The target is threonylcarbamoyl-AMP synthase from Coxiella burnetii.

Target sequence: MDDYTQSINDAVKCLRQGGVIAYPTEAVYGLGCDPFNHDAVAQLLTIKKRSIKKGFILIASEWKQVEPLTEPIDPKALARVFDTWPGPFTWTFPASKEAPHWITGQHSTIAIRVTAHPLAKLLCQRFAGPLISSSANQEGEPPIRDVKILRLVFGNKIDKTLEGPLGPTHRPTPIRDAITGEILRL

Starting binder: QEDLSDLTPQQLAQVRFARRLDELWANGEYDPDQGLGFPEEFLREYASIKGYSYEEYKREFVDNPWDF

Modelled complex:
């Protein structure tokens, strides 16, 4: 953990300046930025060649960082979500009017994960807010797990890469609907 | 800096895909929000290199609404 202190500080500074970072997550490297900085999100969409209609996942170190972006759901449904968090599970919630449209895309929902990944969690804690977590790939490609490939694909388009170990899983996280429990992505 | 000699064929294909997509974007041939999708020949070649059928590749990586 102490070996990452400067890298985390540099990444947080980059995020606050509206930059795009790469960072390790549970299965793959993610690309992220301040989800409330419109210019940063536009830059990320360009880097990924991604349609604004697809939306993004937000990661957080704790529920309160993202709760205002959601409409309330049944307490039993929320308890089911909390049984998986912190953890490698993404849930979609009804979006509140505080959720930017570039995060929700064409969906009426917002996709959220309260991450257990040590470095991703530290990033959210030190940034003091949620981060976009999009797989480190361009549109139409599988996600990248290898920093060398990430650097070859993205070059200097990413403002800061936080290098570190990936978590224990091998696929992007499953996605479920928080209200119904329906599996949207395995 | 740029050393491709130790990449697997799949890794090399991924790097080349990304660079080709950068070119398509820069010359105005690809823009998903303007209805300019991937050229079919590009996807068929890349899917074949990755070991997918074209239909599988499109479904999994191009048309997937839950691909965040």

Nothing here is measured: every structure and every effect on binding is predicted.

Q: The first design is A18S/F61L/W66Y/F68Y. Binder Ala18 touches target Glu141 and Val153, Phe61 covers Gly140 and Pro142, and Trp66 meets His107, Leu184 and Arg185. Binder Phe68 fills a pocket of target Gly55, Phe56, Ile57, Ala111 and Ile175. Where does this design stand against the start?

A: Ahead in predicted binding, so it becomes the current lead. Ser18 adds a hydrogen bond to target Glu141, and Tyr68 reaches target His107 but loses backbone bonds to Ser134 and Ser135. Leu61 and Tyr66 touch less than their predecessors. The new hydroxyls at 18 and 68 may help, but no edit is isolated.

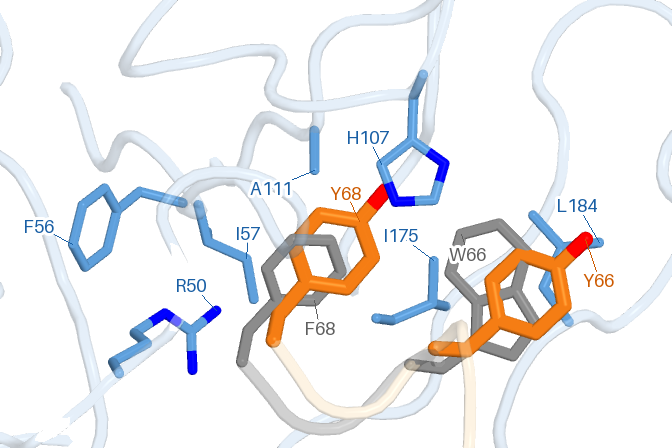
F68Y and W66Y, old side chains gray and new ones orange, with target residues including Phe56, His107 and Leu184 in blue. Throughout, dashed lines are the polar contacts of just the one model drawn; a bond that most other predictions lack is treated as absent in the text.

Q: Binder Pro32 rests on target Ser51, and Val62 grazes Lys54 and Glu139. If the current lead acquires P32T/V62W, which way does binding move?

A: Sharply downward, by prediction, and the edits are dropped. No reliable pose emerges, so contacts cannot explain it. Losing proline may loosen the loop, or tryptophan may be too bulky.

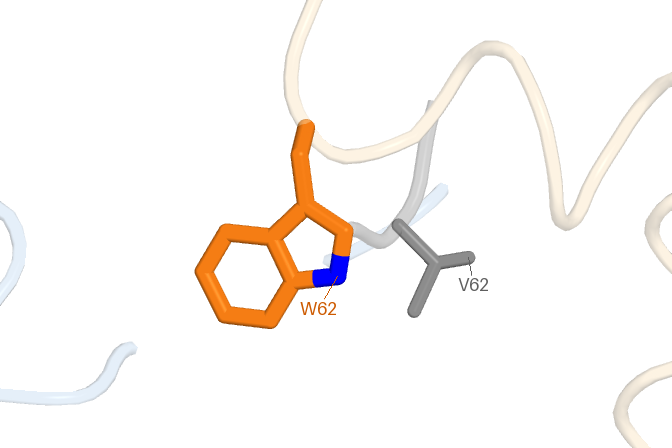
V62W laid onto the earlier pose, with no target residue near enough to draw.

Q: Binder Asp22 forms salt bridges with target Lys49 and Lys157, and Tyr30 hydrogen-bonds to the Lys49 backbone. Suppose D22F/Y30F were present. Would the binder be poorer?

A: Yes, far poorer in the model, so the lead stays. Phe22 only brushes the lysines, and Phe30 touches target Lys49 and Glu139 without a hydrogen bond. Stripping polar partners from these lysines is the likely cost.

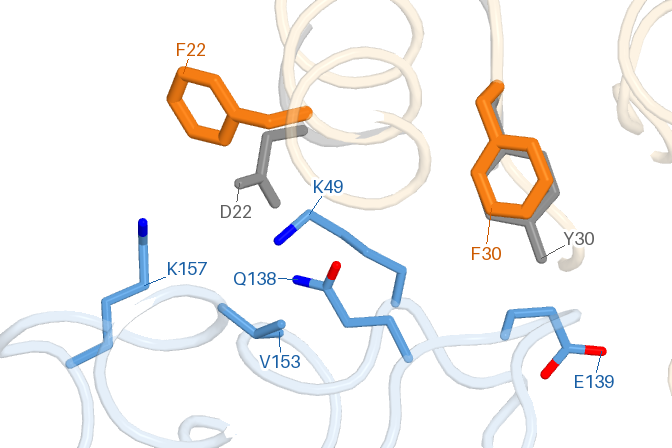
D22F and Y30F near target Lys49, Glu139 and Lys157.

Q: Binder Phe17 lies against target Glu141, and Lys50 just reaches Pro142. Where does F17Y/K50L stand relative to the current lead?

A: Ahead, as computed, and both edits carry forward. Tyr17 hydrogen-bonds to the target's Glu139 backbone and covers Gly140 and Glu141, while Leu50 settles against Pro142. Binder Gln14 also gains a bond to Glu141. This target loop seems to suit polar groups along its backbone and nonpolar ones at its proline.

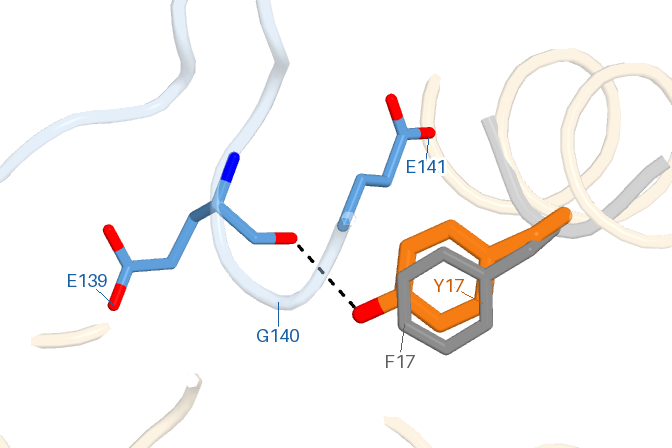
F17Y beside target Glu139, Gly140 and Glu141.

Q: Binder Val15 contacts target Leu152, which Arg19 skims. Binder Pro65 brushes target His107, and Tyr68 occupies the pocket. With V15N/R19E/P65A/Y68F, which way would binding go?

A: Steeply down, the prediction says, and none is kept. Asn15 still meets Leu152, Glu19 has no stable partner, and Ala65 makes only glancing contact. Phe68 leaves the pocket for target Ser135, Pro143 and Pro172. That move probably hurts, but phenylalanine fits the pocket in the starting binder, so the other edits may contribute.

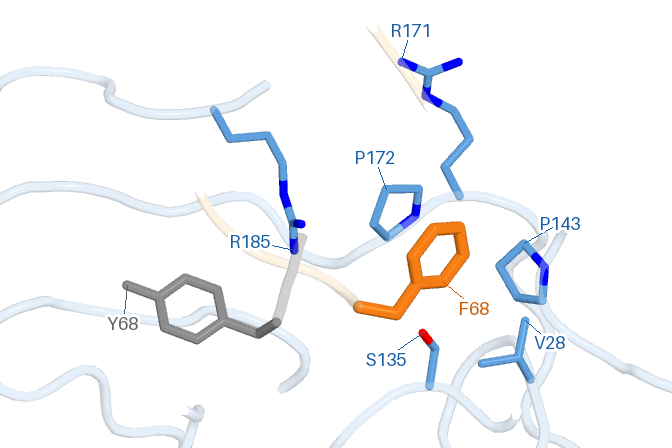
Y68F, with the old binder laid onto the new pose, near target Ser135, Pro143 and Pro172.

Q: Binder Asp3 bonds through its backbone to target Lys148, and Gln14 hydrogen-bonds to Glu141 and the Pro142 backbone. Would D3Y/Q14K make a poorer binder?

A: Yes, a poorer one is predicted, and the lead holds. Tyr3 and Lys14 lose those bonds and only graze the target. Lysine might seem a match for Glu141, but glutamine's amide apparently fits this loop better, though D3Y may share the blame.

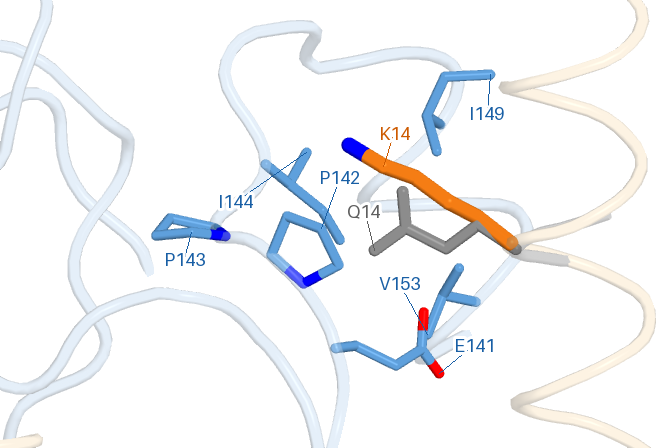
Q14K near target Glu141, Pro142 and Pro143.

Q: Binder Asp33 hydrogen-bonds to target Ser51, and Tyr66 lies along Leu184 and Arg185. How does D33H/Y66M compare with the current lead?

A: It falls behind in predicted binding and is set aside. His33 trades the Ser51 bond for contact with target Lys53, while Met66 keeps tyrosine's partners and adds Ile175. The lost bond and negative charge, in a lysine-rich stretch of target, seem the likelier cause.

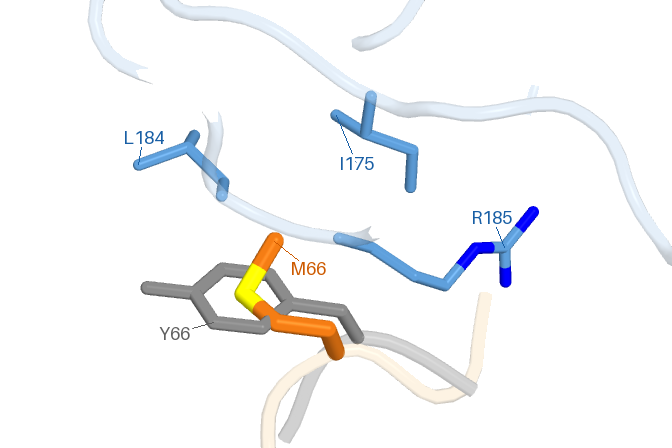
Y66M against target Ile175, Leu184 and Arg185.

Q: Binder Arg19 lightly touches target Leu152, and Asp22 pairs with Lys49 and Lys157. If the lead takes on R19D/D22T, where does binding head?

A: Far downward in the model, so both are discarded. Neither new residue holds a contact, the pose shifts, and the binder's N-terminal loop loses contacts with target Lys148 and Leu152. The salt bridges plausibly anchor the first helix, although Asp19 may also matter.

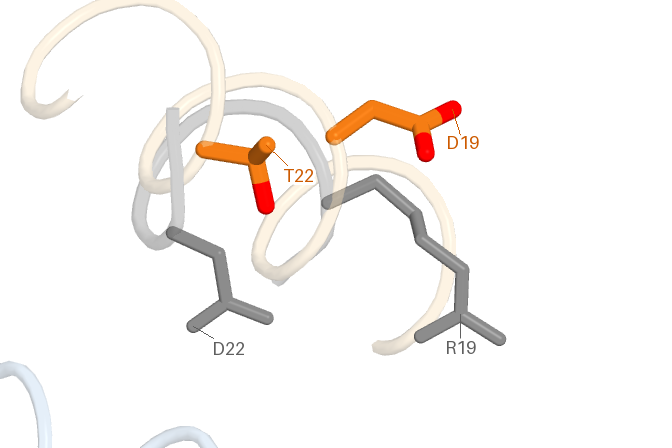
D22T and R19D, with the old binder laid onto the new pose and no target residue within drawing range.

Q: Binder Leu21 sits against target Lys49 and Gln138, and Leu61 against Glu141 and Pro142. Suppose we introduce L21E/L61I. Is the binder poorer?

A: No, it is predicted to be about as good, and the lead is unchanged. Ile61 moves to target Gly140, while Glu21 lands near the like charge of target Glu141, and binder Gln14 and Tyr17 lose hydrogen bonds. Bonds gained by binder Ser18 and Tyr30 may compensate.

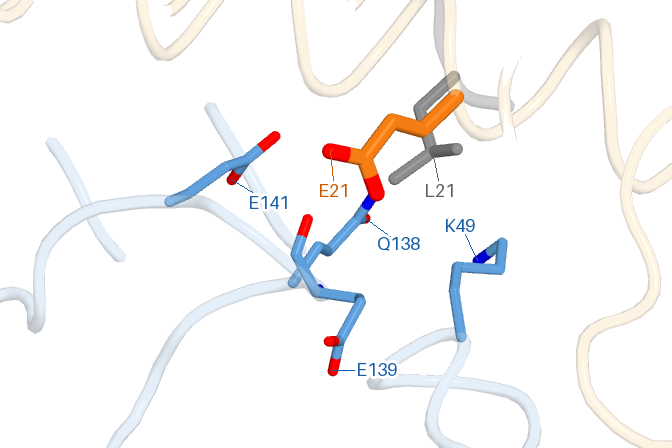
L21E among target Lys49, Gln138, Glu139 and Glu141.

Q: Binder Tyr46 skims target Gly140, Glu141 and Pro142, and Val62 skims Lys54 and Glu139. Where does Y46F/V62S stand?

A: Far behind the current lead in computed binding, so it goes no further. Phe46 presses on Glu141 and Pro142, Ser62 has no lasting contact, and binder Tyr17 loses its bond to target Glu139. Valine touches so little that its role may be supporting the binder's own fold.

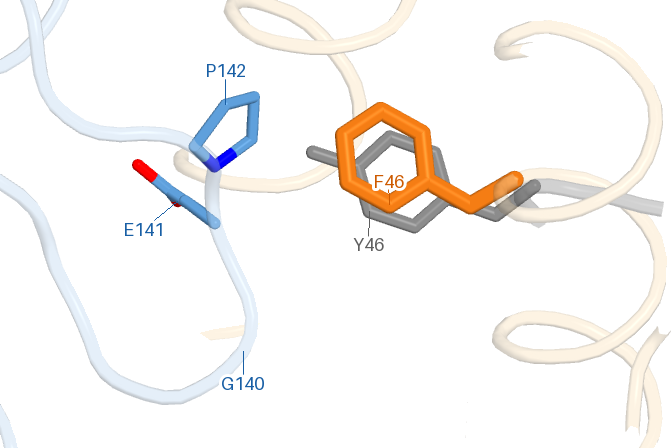
Y46F beside target Gly140, Glu141 and Pro142.

Q: Binder Asp22 bridges target Lys49 and Lys157, and Tyr46 sits at the fringe of Pro142. Which way would D22E/Y46F move binding?

A: Upward, by prediction, making this the current lead. Glu22 keeps the salt bridges and hydrogen-bonds to target Gln138, while Phe46 rests on Pro142. Longer reach may help, though aspartate also bonds to Gln138 in some models. Since Y46F is tolerated here, V62S becomes the main suspect in the previous design.

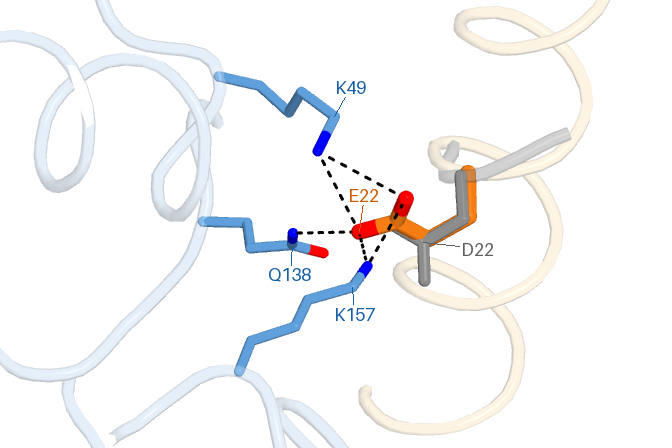
D22E with target Lys49, Gln138 and Lys157.

Q: Binder Leu61 contacts target Glu141 and Pro142, and Tyr68 fills the pocket beside Phe56. Would L61H/Y68I weaken the binder?

A: Yes, it is expected to, and the lead remains. His61 only brushes the target, and Ile68 abandons the pocket for target Ser135 and Pro172. A short, branched side chain probably cannot fill the space an aromatic ring does.

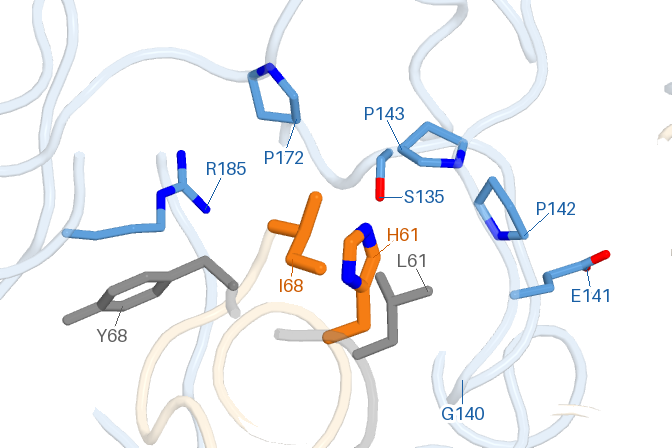
Y68I and L61H near target Ser135, Pro142 and Pro172.

Q: Binder Tyr17 bonds to the target's Glu139 backbone, Ser18 to Gln138 and Glu141, and Glu22 to Lys49, Lys157 and Gln138. Binder Leu61 meets target Glu141 and Pro142. Where does Y17F/S18A/E22D/L61Y place?

A: Far behind the lead in predicted binding, and nothing is retained. Phe17 loses its bond, Ala18 bonds only through its backbone, and Asp22 keeps glutamate's partners. Tyr61 spans target Gly140 to Pro142, while binder Gln14 loses its bond to Glu141. A thinner hydrogen-bond network is the likely reason.

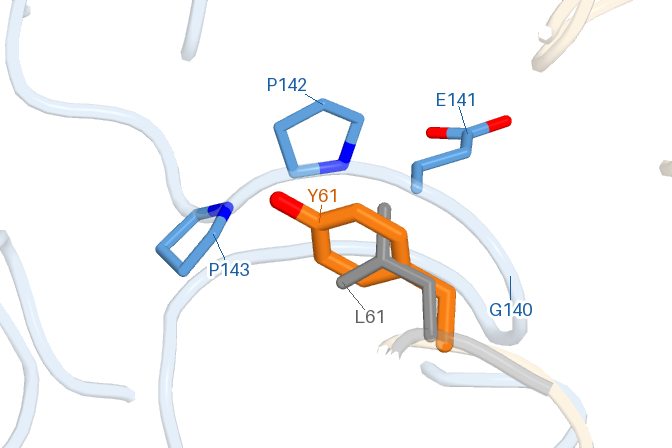
L61Y over target Gly140, Glu141, Pro142 and Pro143.

Q: Binder Trp25 leans on target Thr46 and Lys49, and Leu61 on Glu141 and Pro142. Given W25Y/L61F, which direction does binding take?

A: Downward, according to the model, so the lead stands. The smaller Tyr25 no longer reaches Thr46. Phe61 shifts to target Gly140 and Pro142, and binder Gln14 again loses its Glu141 bond. Either lost surface or a ring disturbing that network could be responsible.

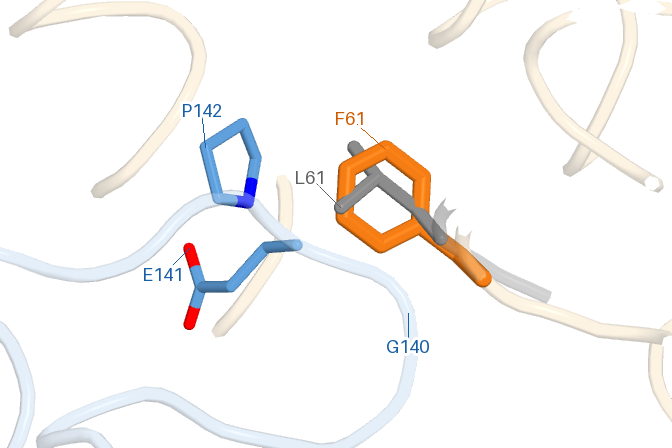
L61F against target Gly140, Glu141 and Pro142.

Q: Binder Ser18 bonds to target Gln138 and Glu141, Glu22 bridges Lys49 and Lys157, Leu61 touches Glu141 and Pro142, and Tyr68 reaches His107 from the pocket. Suppose S18A/E22D/L61F/Y68F were present. Would binding be poorer?

A: Yes, much poorer as predicted, and these reversions are not adopted. Asp22 keeps its bridges, Phe61 covers Gly140 and Pro142, and Phe68 stays in the pocket but misses His107. Ala18 loses its hydrogen bonds, and binder Gln14 its bond to Glu141. The weakened network again looks costly, though no single edit is isolated.

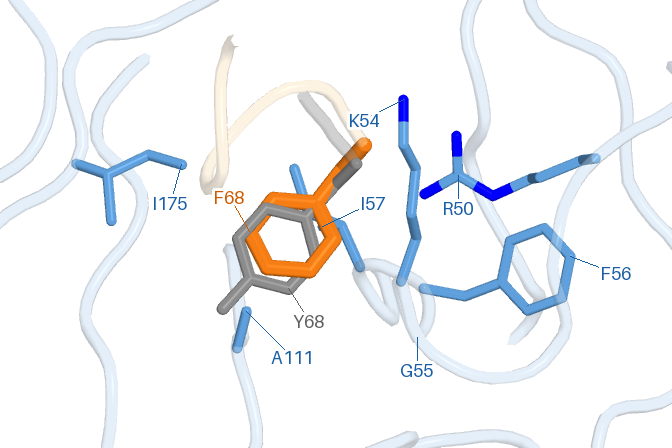
Y68F among target Gly55, Phe56, Ile57, Ala111 and Ile175.

The best design overall carries F17Y/S18 from A18S alongside D22E/Y46F/K50L/F61L/W66Y/F68Y, and is predicted to bind far better than the start, with a confidently modelled interface.

Final binder: QEDLSDLTPQQLAQVRYSRRLEELWANGEYDPDQGLGFPEEFLREFASILGYSYEEYKRELVDNPYDY

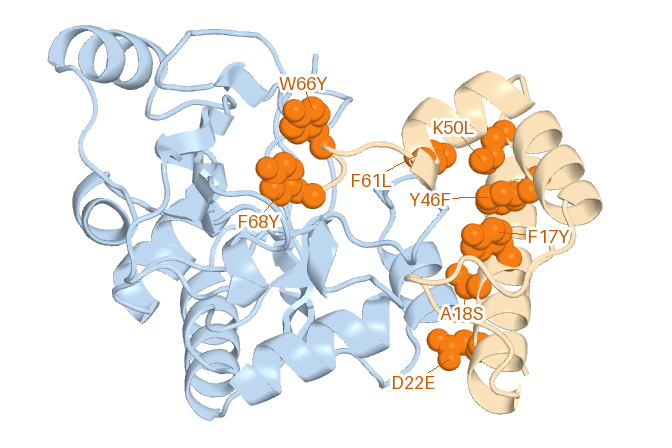
The final complex, target pale blue and binder pale orange, with side chains that differ from the start as orange spheres.

Q: What does this target want from a binder?

A: The predictions favor an acid at binder position 22, between target Lys49 and Lys157, with glutamate in the best design. They favor hydrogen-bonding side chains, Gln14, Tyr17 and Ser18, along the target's Gln138 to Pro142 loop, and nonpolar Phe46, Leu50 and Leu61 around its proline. Binder position 68 suits an aromatic ring, probably tyrosine, in the pocket by target Phe56. Binder Trp25, Tyr30 and Asp33 appear worth keeping against the target's Thr46 to Ser51 stretch.

Designs fare worse in the models when they neutralize position 22, remove the hydroxyls at 17 and 18, put a ring at 61, or let residue 68 leave its pocket. Replacing binder Val62 or Arg19 also accompanies large predicted losses, though both make little contact. Because the edits come in groups, each preference remains an inference.